Mutational analysis of a minibinder against an Achromobacter YozE family protein

The target was a YozE family protein from Achromobacter.

Target sequence: MKYTEFSQWLGQQRERNDPVGDLARDAFDDKRTYKLRSLAEWLSYLDSVGVGSGDAAALACKKAWAEYEAGLNW

Starting binder sequence: SALEELKKLIEETRKLIKELKNGKVEPEDGKEIMKNITIRAEELVKNEKDKKEKKKLEKALDELHYLAAEFYLILEEVEEREEKEKKKNN

Predicted starting complex, target first:
Amino acid sequence: MKYTEFSQWLGQQRERNDPVGDLARDAFDDKRTYKLRSLAEWLSYLDSVGVGSGDAAALACKKAWAEYEAGLNW
Amino acid sequence: SALEELKKLIEETRKLIKELKNGKVEPEDGKEIMKNITIRAEELVKNEKDKKEKKKLEKALDELHYLAAEFYLILEEVEEREEKEKKKNN
């Protein structure tokens, strides 16, 4: 299965000891996330599985996307 | 102080969001500015050695990341609109 550029970046964050690391580990185990191509698609997917905009996972997604766009690697 | 600089970066992000909404900045220029703001904000937090000050910076960085996400959501909408306009003219 082909990873999107963000999903590939996020997979590299699995060893982090913060909410982005938690998101990365959860996303690695959820094949449905591999095709999400935009921040809007990610947030919509999270909402569809019961993760609201104020939830830690949604906030972690926003943080991860900002770091991804900036080219930051932990 | 690092906290004052980070708060300034937050305000620059709010301004950038407004400028993107109003068409005052080109999407690619806005994207580059947002990336540079994020890089600097991350540096401020990473370089802070005092635990108490670092926690203050981390809270401010969370706010900045929330605003950056807002910027990127708006950017996606603007880019989609511009792509549709190019297809109409092509």
């Amino acid at each position: 299965m082909k990873y999107t550029e963000f999903s590939q970046w996020l997979g590299q964050q699995r060893e982090r000891n913060d909410p982005v690391g938690d998101l990365a580990r959860d996303a690695f185990d959820d094949k449905r996330t591999y095709k999400l191509r935009s921040l809007a698609e990610w947030l919509s997917y999270l909402d569809s599985v019961g993760v609201g905009s104020g939830d830690a996972a949604a906030l972690a997604c926003k943080k991860a996307w900002a770091e991804y766009e900036a080219g930051l690697n932990w | 102080s690092a906290l004052e600089e980070l708060k300034k970066l937050i305000e620059e992000t709010r301004k950038l969001i407004k400028e993107l909404k109003n068409g005052k900045v080109e999407p690619e220029d806005g994207k580059e500015i947002m990336k540079n703001i994020t890089i600097r904000a991350e540096e401020l937090v990473k370089n802070e050695k005092d635990k108490k000050e670092k926690k203050k910076l981390e809270k401010a960085l969370d706010e900045l990341h929330y605003l950056a996400a807002e910027f990127y959501l708006i950017l996606e909408e603007v880019e989609e609109r511009e792509e549709k306009e190019k297809k109409k003219n092509n």

Every structure and binding outcome described here was predicted computationally, and none was measured.

The first mutant was E42R+L61K. Binder Glu42, on helix 2, lay against target Leu72 near the like-charged Glu67, while binder Leu61, on helix 3, had no steady target contact. The pair was predicted to destabilize the complex severely. No reliable binding pose emerged, and neither mutation could be blamed individually.

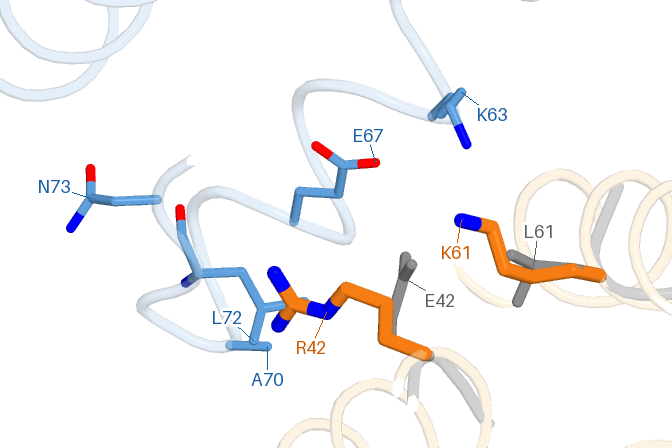
E42R+L61K overlaid on the parent pose near target Glu67 and Leu72, with old side chains gray, new ones orange and target residues blue. These views use one predicted model apiece and draw its polar contacts as dashes; some don't hold up in repeat predictions, and the text doesn't count them.

K31R+T38V altered two helix 2 residues: Lys31, salt-bridged to target Glu69, and Thr38, which touched target Ala70. According to the model, the pair likely enhanced binding, and this mutant became the parent sequence. Binder Arg31 kept the bridge, Val38 reached target Ala66 as well as Ala70, and binder Glu42 gained packing against target Glu67. Nonpolar valine may suit these alanines better than threonine, although neither mutation was tested alone.

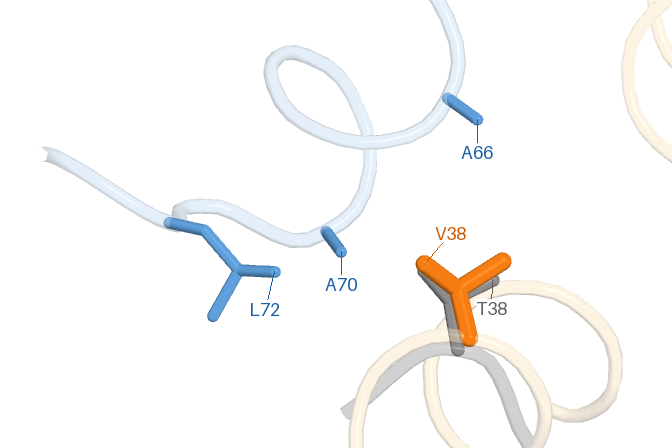
T38V beside target Ala66, Ala70 and Leu72.

Y72H replaced a helix 3 tyrosine resting against target Trp65 and Glu69. Predicted binding fell far below that of the parent sequence. Histidine kept both partners, but binder Lys35 and Glu42 lost packing against target Glu69 and Glu67, respectively. The smaller, more polar ring probably covered this surface less well.

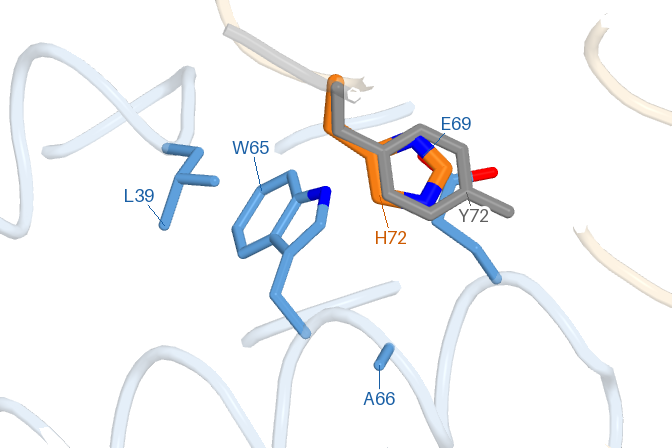
Y72H beside target Trp65, Ala66 and Glu69.

K35Y changed a helix 2 lysine lying along target Glu69 and Ala70. With it in place, the modelled binder engaged the target far worse than the parent sequence did. The tyrosine retained only Ala70, and binder Glu42 lost its packing against target Glu67. A rigid, bulky ring may fit poorly here.

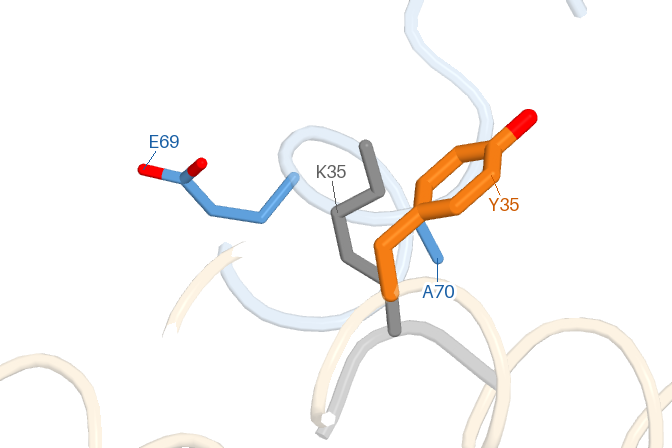
K35Y beside target Glu69 and Ala70.

Y72K+L73I replaced the tyrosine on target Trp65 and Glu69 and its neighbour, which nestled against target Leu39, Ala40 and Leu43. The predicted grip was far looser than before. No dependable pose was found; loss of the aromatic ring was a plausible cause, but the two effects could not be separated.

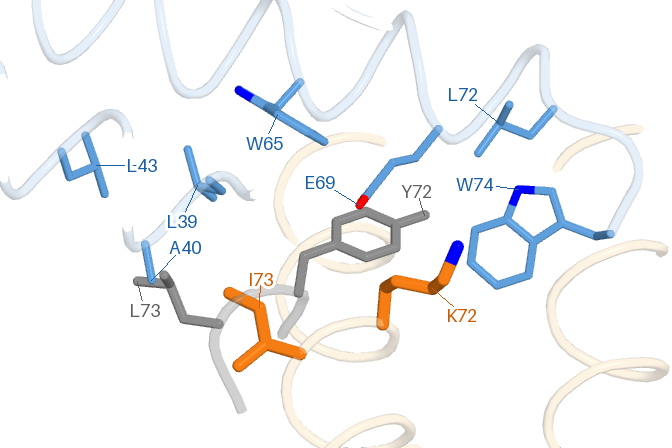
Y72K+L73I near target Leu39, Ala40, Leu43, Trp65 and Glu69.

H65I replaced a helix 3 histidine that touched target Lys63. It was predicted to stabilize the complex and joined K31R+T38V in the parent sequence. The isoleucine contacted target Leu59, Lys62 and Lys63, while binder Ile39, Asp62 and Tyr72 gained contacts with target Ala70, Leu59 and Ala66, respectively. An aliphatic side chain probably matched the leucine and the hydrocarbon stems of the lysines, seating both helices more closely.

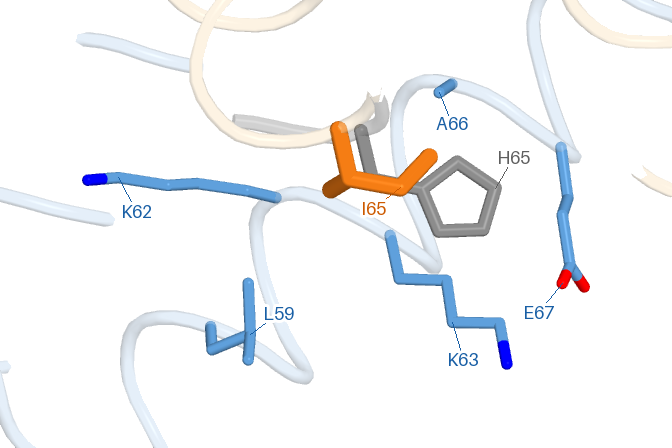
H65I beside target Leu59, Lys62 and Lys63.

E42R alone reversed the charge of a glutamate now packed against target Glu67, Leu72 and Trp74. The model indicated that it likely diminished binding greatly. Arginine kept Leu72 and Trp74 but formed no salt bridge with Glu67. Binder Lys35 and Ile39 lost target Ala70 and binder Val38 lost target Ala66, which binder Ile65 now touched, suggesting that helix 2 had shifted.

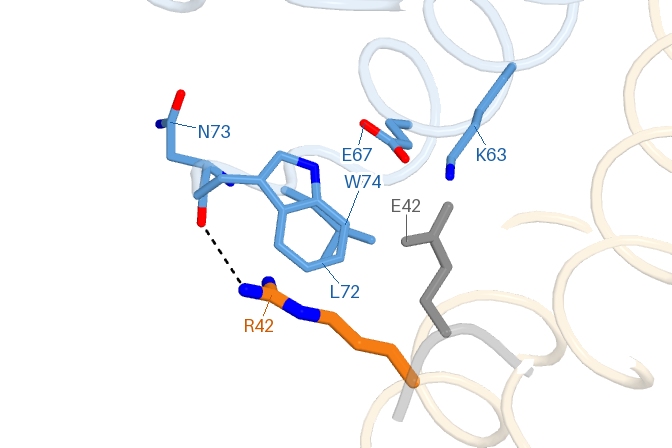
E42R beside target Glu67, Leu72 and Trp74.

E42L+Y72E replaced the same glutamate and the tyrosine now covering target Trp65, Ala66 and Glu69. Computed binding was sharply down against the parent sequence. The binder could not be placed reliably. Trading a ring for an acid beside target Glu69 may have contributed, though neither mutation was isolated.

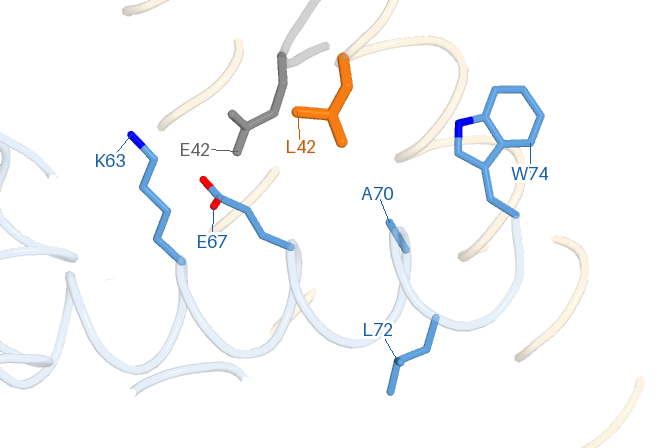
E42L near target Glu67, Leu72 and Trp74.

A69Y+Y72K changed binder Ala69, on helix 3 against target Lys62, and the tyrosine over target Trp65, Ala66 and Glu69. With both in place, predicted engagement was far poorer than for the parent sequence. No trustworthy pose resulted, possibly reflecting crowding at one position, lost aromatic packing at the other, or both.

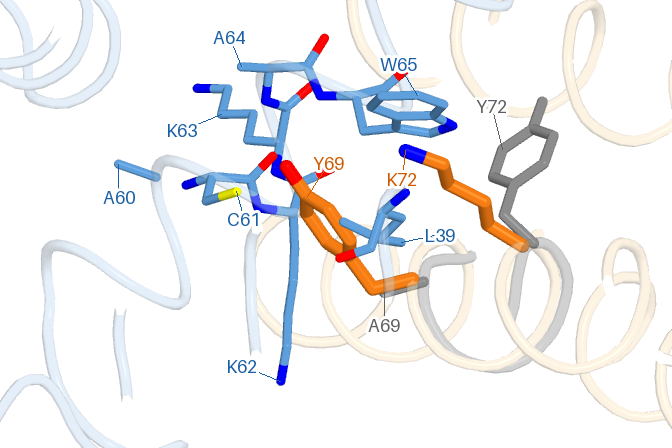
A69Y+Y72K overlaid on the parent pose near target Lys62 and Trp65.

L73R put a charge in place of the leucine contacting target Leu39, Ala40 and Leu43. The modelled grip was looser than before. Arginine found no steady partner, and binder Glu76 lost its packing against target Leu39 and its hydrogen bonds to the Leu39 and Ala40 backbone. This nonpolar patch apparently accommodated a charged group poorly.

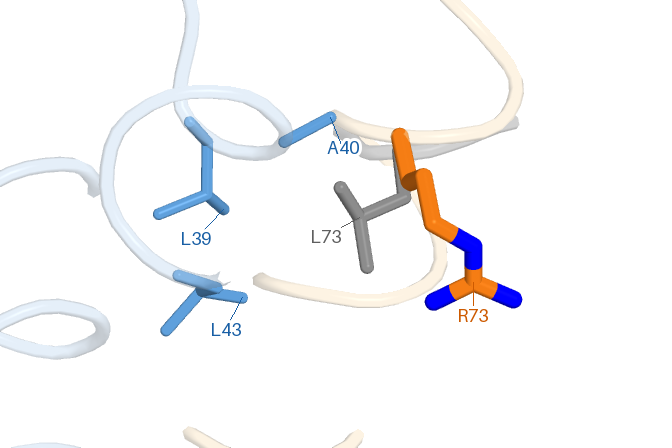
L73R near target Leu39, Ala40 and Leu43.

Y72K alone removed the ring from target Trp65, Ala66 and Glu69. The computed outcome was a strongly destabilized complex, with no reliable pose. This mutation was thus sufficient for a large loss like those of the double mutants containing it, probably because a flexible lysine cannot replace a broad aromatic face.

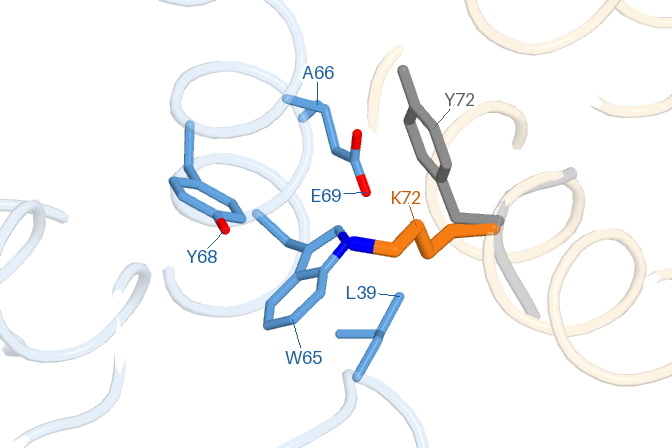
Y72K overlaid on the parent pose near target Trp65, Ala66 and Glu69.

V38I enlarged the valine touching target Ala66 and Ala70. By the model's account it likely had little effect on binding, and the parent sequence kept valine. Isoleucine touched the same alanines, suggesting that its extra carbon was tolerated but added little.

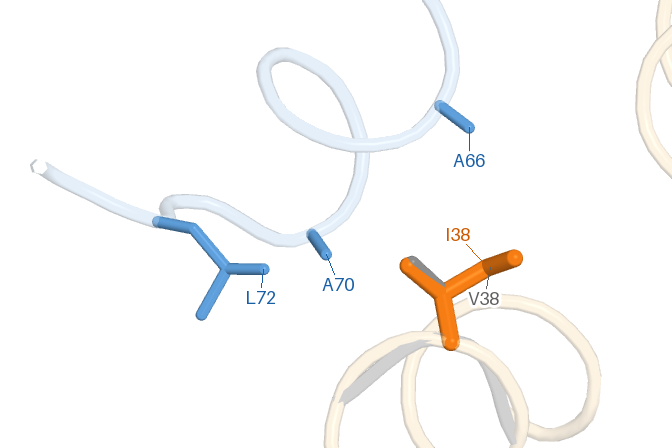
V38I beside target Ala66 and Ala70.

A69Y alone replaced the small residue facing target Lys62. Predicted binding dropped steeply relative to the parent sequence. The binder had no well-defined placement, plausibly because a tyrosine could not fit where helix 3 closely approached the target.

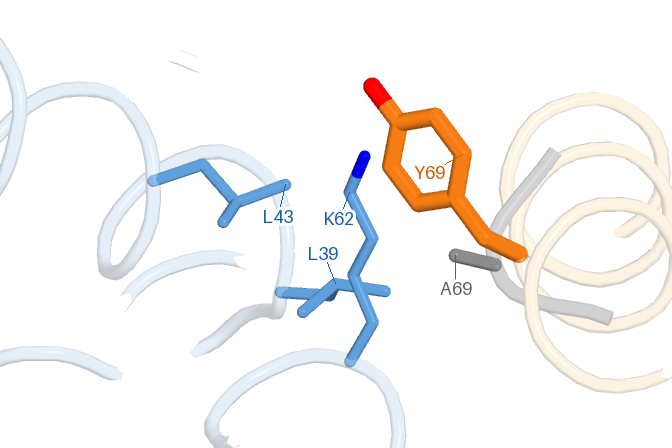
A69Y near target Leu39, Leu43 and Lys62.

E42D+I65R shortened the acid against target Glu67, Leu72 and Trp74 and replaced the isoleucine against target Leu59, Lys62 and Lys63. This mutant was predicted to engage the target far worse than the parent sequence. The aspartate kept only Leu72, while the arginine contacted target Lys63 and Ala66 and salt-bridged to Glu67. Binder Val38, Ile39 and Asp62 also lost contacts. The new bridge apparently did not offset the lost packing, but each mutation's share remained unknown.

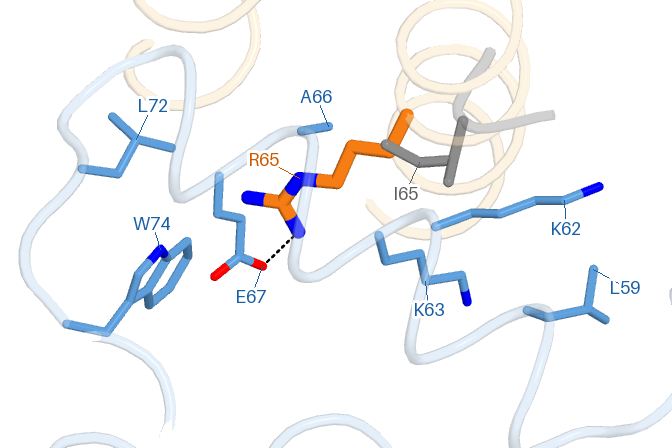
I65R among target Leu59, Lys63, Ala66 and Glu67.

Y66S removed a helix 3 ring lying against target Leu59 and Lys62. The predicted grip was about as tight as before, and the mutation was not kept. Serine only grazed those residues, implying that this tyrosine contributed little.

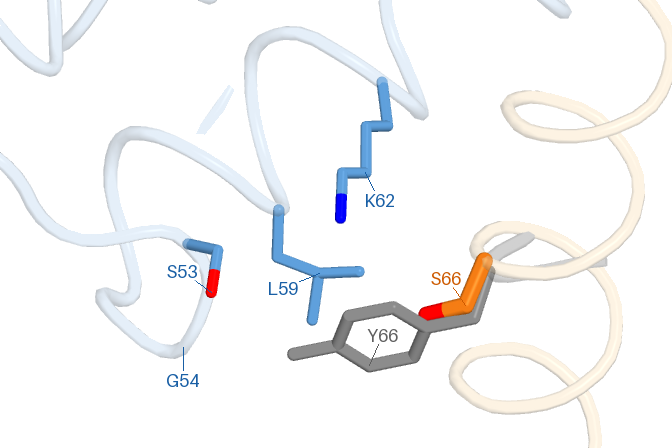
Y66S near target Leu59 and Lys62.

K35N+E76R changed binder Lys35, against target Ala70, and binder Glu76, on helix 3, which touched target Ser38 and Leu39 and hydrogen-bonded to the Leu39 and Ala40 backbone. The pair left the modelled complex about as stable and was not carried forward. The asparagine kept Ala70 and hydrogen-bonded to the target Glu69 backbone, the arginine retained only Ser38, and binder Leu73 lost target Leu43. A gain may have balanced a loss, or both effects may have been small.

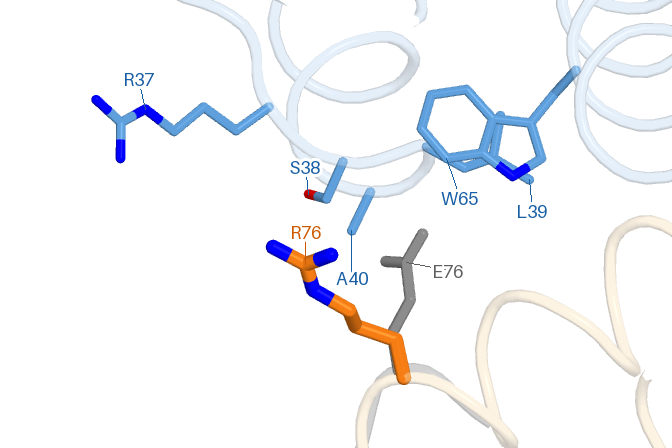
E76R near target Ser38, Leu39 and Ala40.

E42Q neutralized the glutamate against target Glu67, Leu72 and Trp74 while preserving its size. The model suggested that it likely weakened binding greatly. Glutamine kept only Leu72, and binder Asp62 and Ile65 both lost target Leu59. The carboxylate therefore seemed important despite the nearby like charge, although the contacts did not explain why.

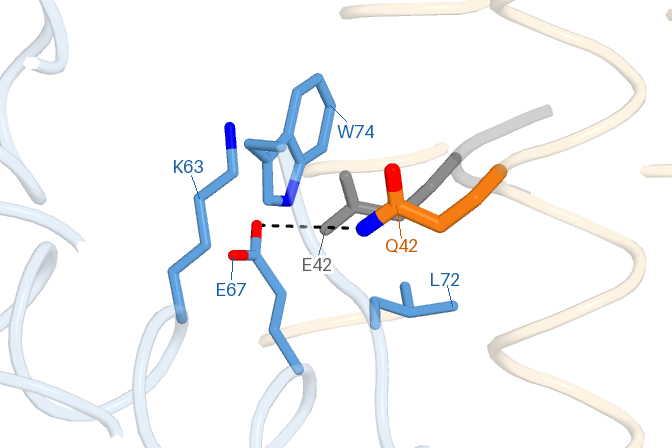
E42Q near target Glu67, Leu72 and Trp74.

E42W+E76D put a large ring at that same site and shortened the glutamate bonded to the backbone of target Leu39 and Ala40. With both present, computed engagement was far weaker than for the parent sequence. Tryptophan touched target Leu72 and Trp74 but not Glu67, aspartate scarcely reached target Ser38 and Leu39, and binder Val38, Asp62 and Ile65 lost contacts. Either the loss of binder Glu42 or the shorter acid could have contributed.

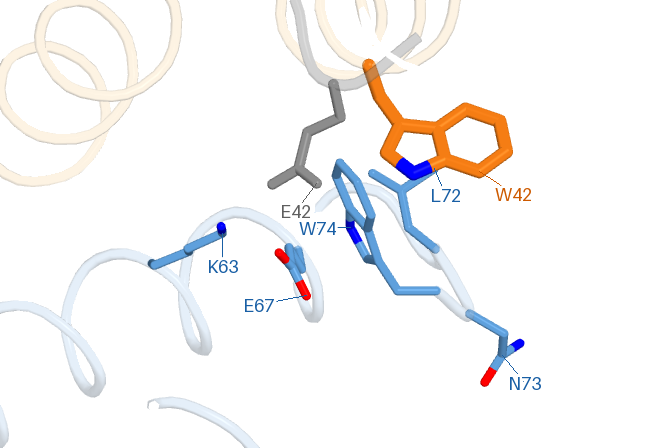
E42W near target Glu67, Leu72 and Trp74.

Y66D substituted an acid for the tyrosine against target Leu59 and Lys62. Predicted binding was roughly level with the parent sequence, which was retained. Aspartate formed a salt bridge with target Lys62, but since serine had done about as well, this position seemed permissive.

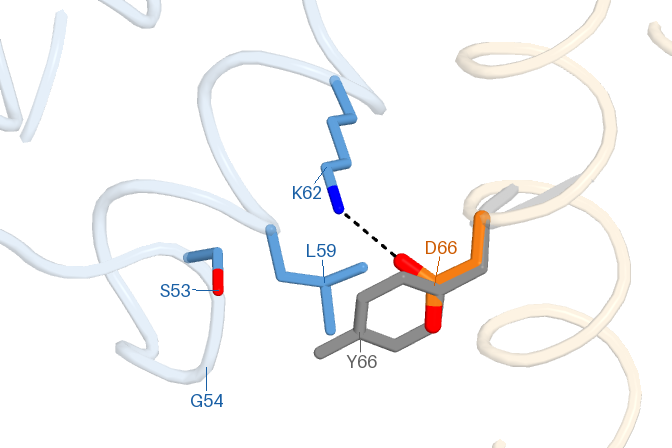
Y66D near target Leu59 and Lys62.

The best design overall carried K31R+T38V+H65I. It was predicted to bind far better than the starting design, with a confidently modelled interface.

Final binder sequence: SALEELKKLIEETRKLIKELKNGKVEPEDGREIMKNIVIRAEELVKNEKDKKEKKKLEKALDELIYLAAEFYLILEEVEEREEKEKKKNN

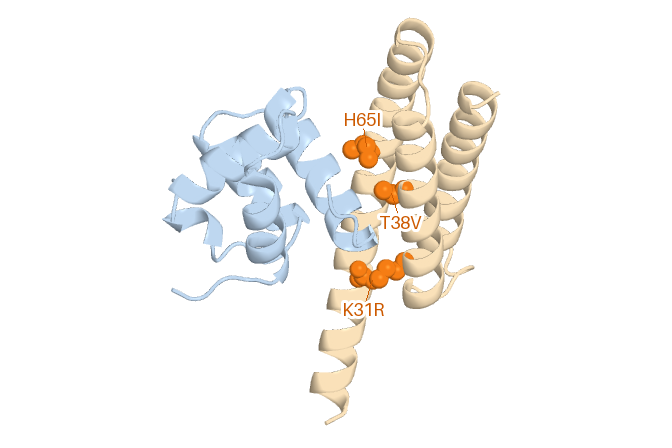
The final complex, with the target pale blue, the binder pale orange and the K31R, T38V and H65I side chains as orange spheres.

The predictions favored close, largely nonpolar packing by two binder helices. On helix 3, this meant isoleucine at 65 against target Leu59, Lys62 and Lys63, a small alanine at 69 facing target Lys62, tyrosine at 72 over target Trp65, and leucine at 73 on the patch around target Leu39. On helix 2, they favored valine or isoleucine at 38 against target Ala66 and Ala70, together with arginine at 31 bridging to target Glu69, and glutamate at 42 beside target Leu72 and Trp74.

Binder position 66 tolerated small polar residues, and the backbone hydrogen bonds made by binder Glu76 were dispensable, at least alongside K35N. In the binder, the predictions disfavored bulky tyrosine at 35 or 69, arginine at 73, and every tested mutant that replaced Tyr72 or Glu42, even when the change removed an apparent charge repulsion.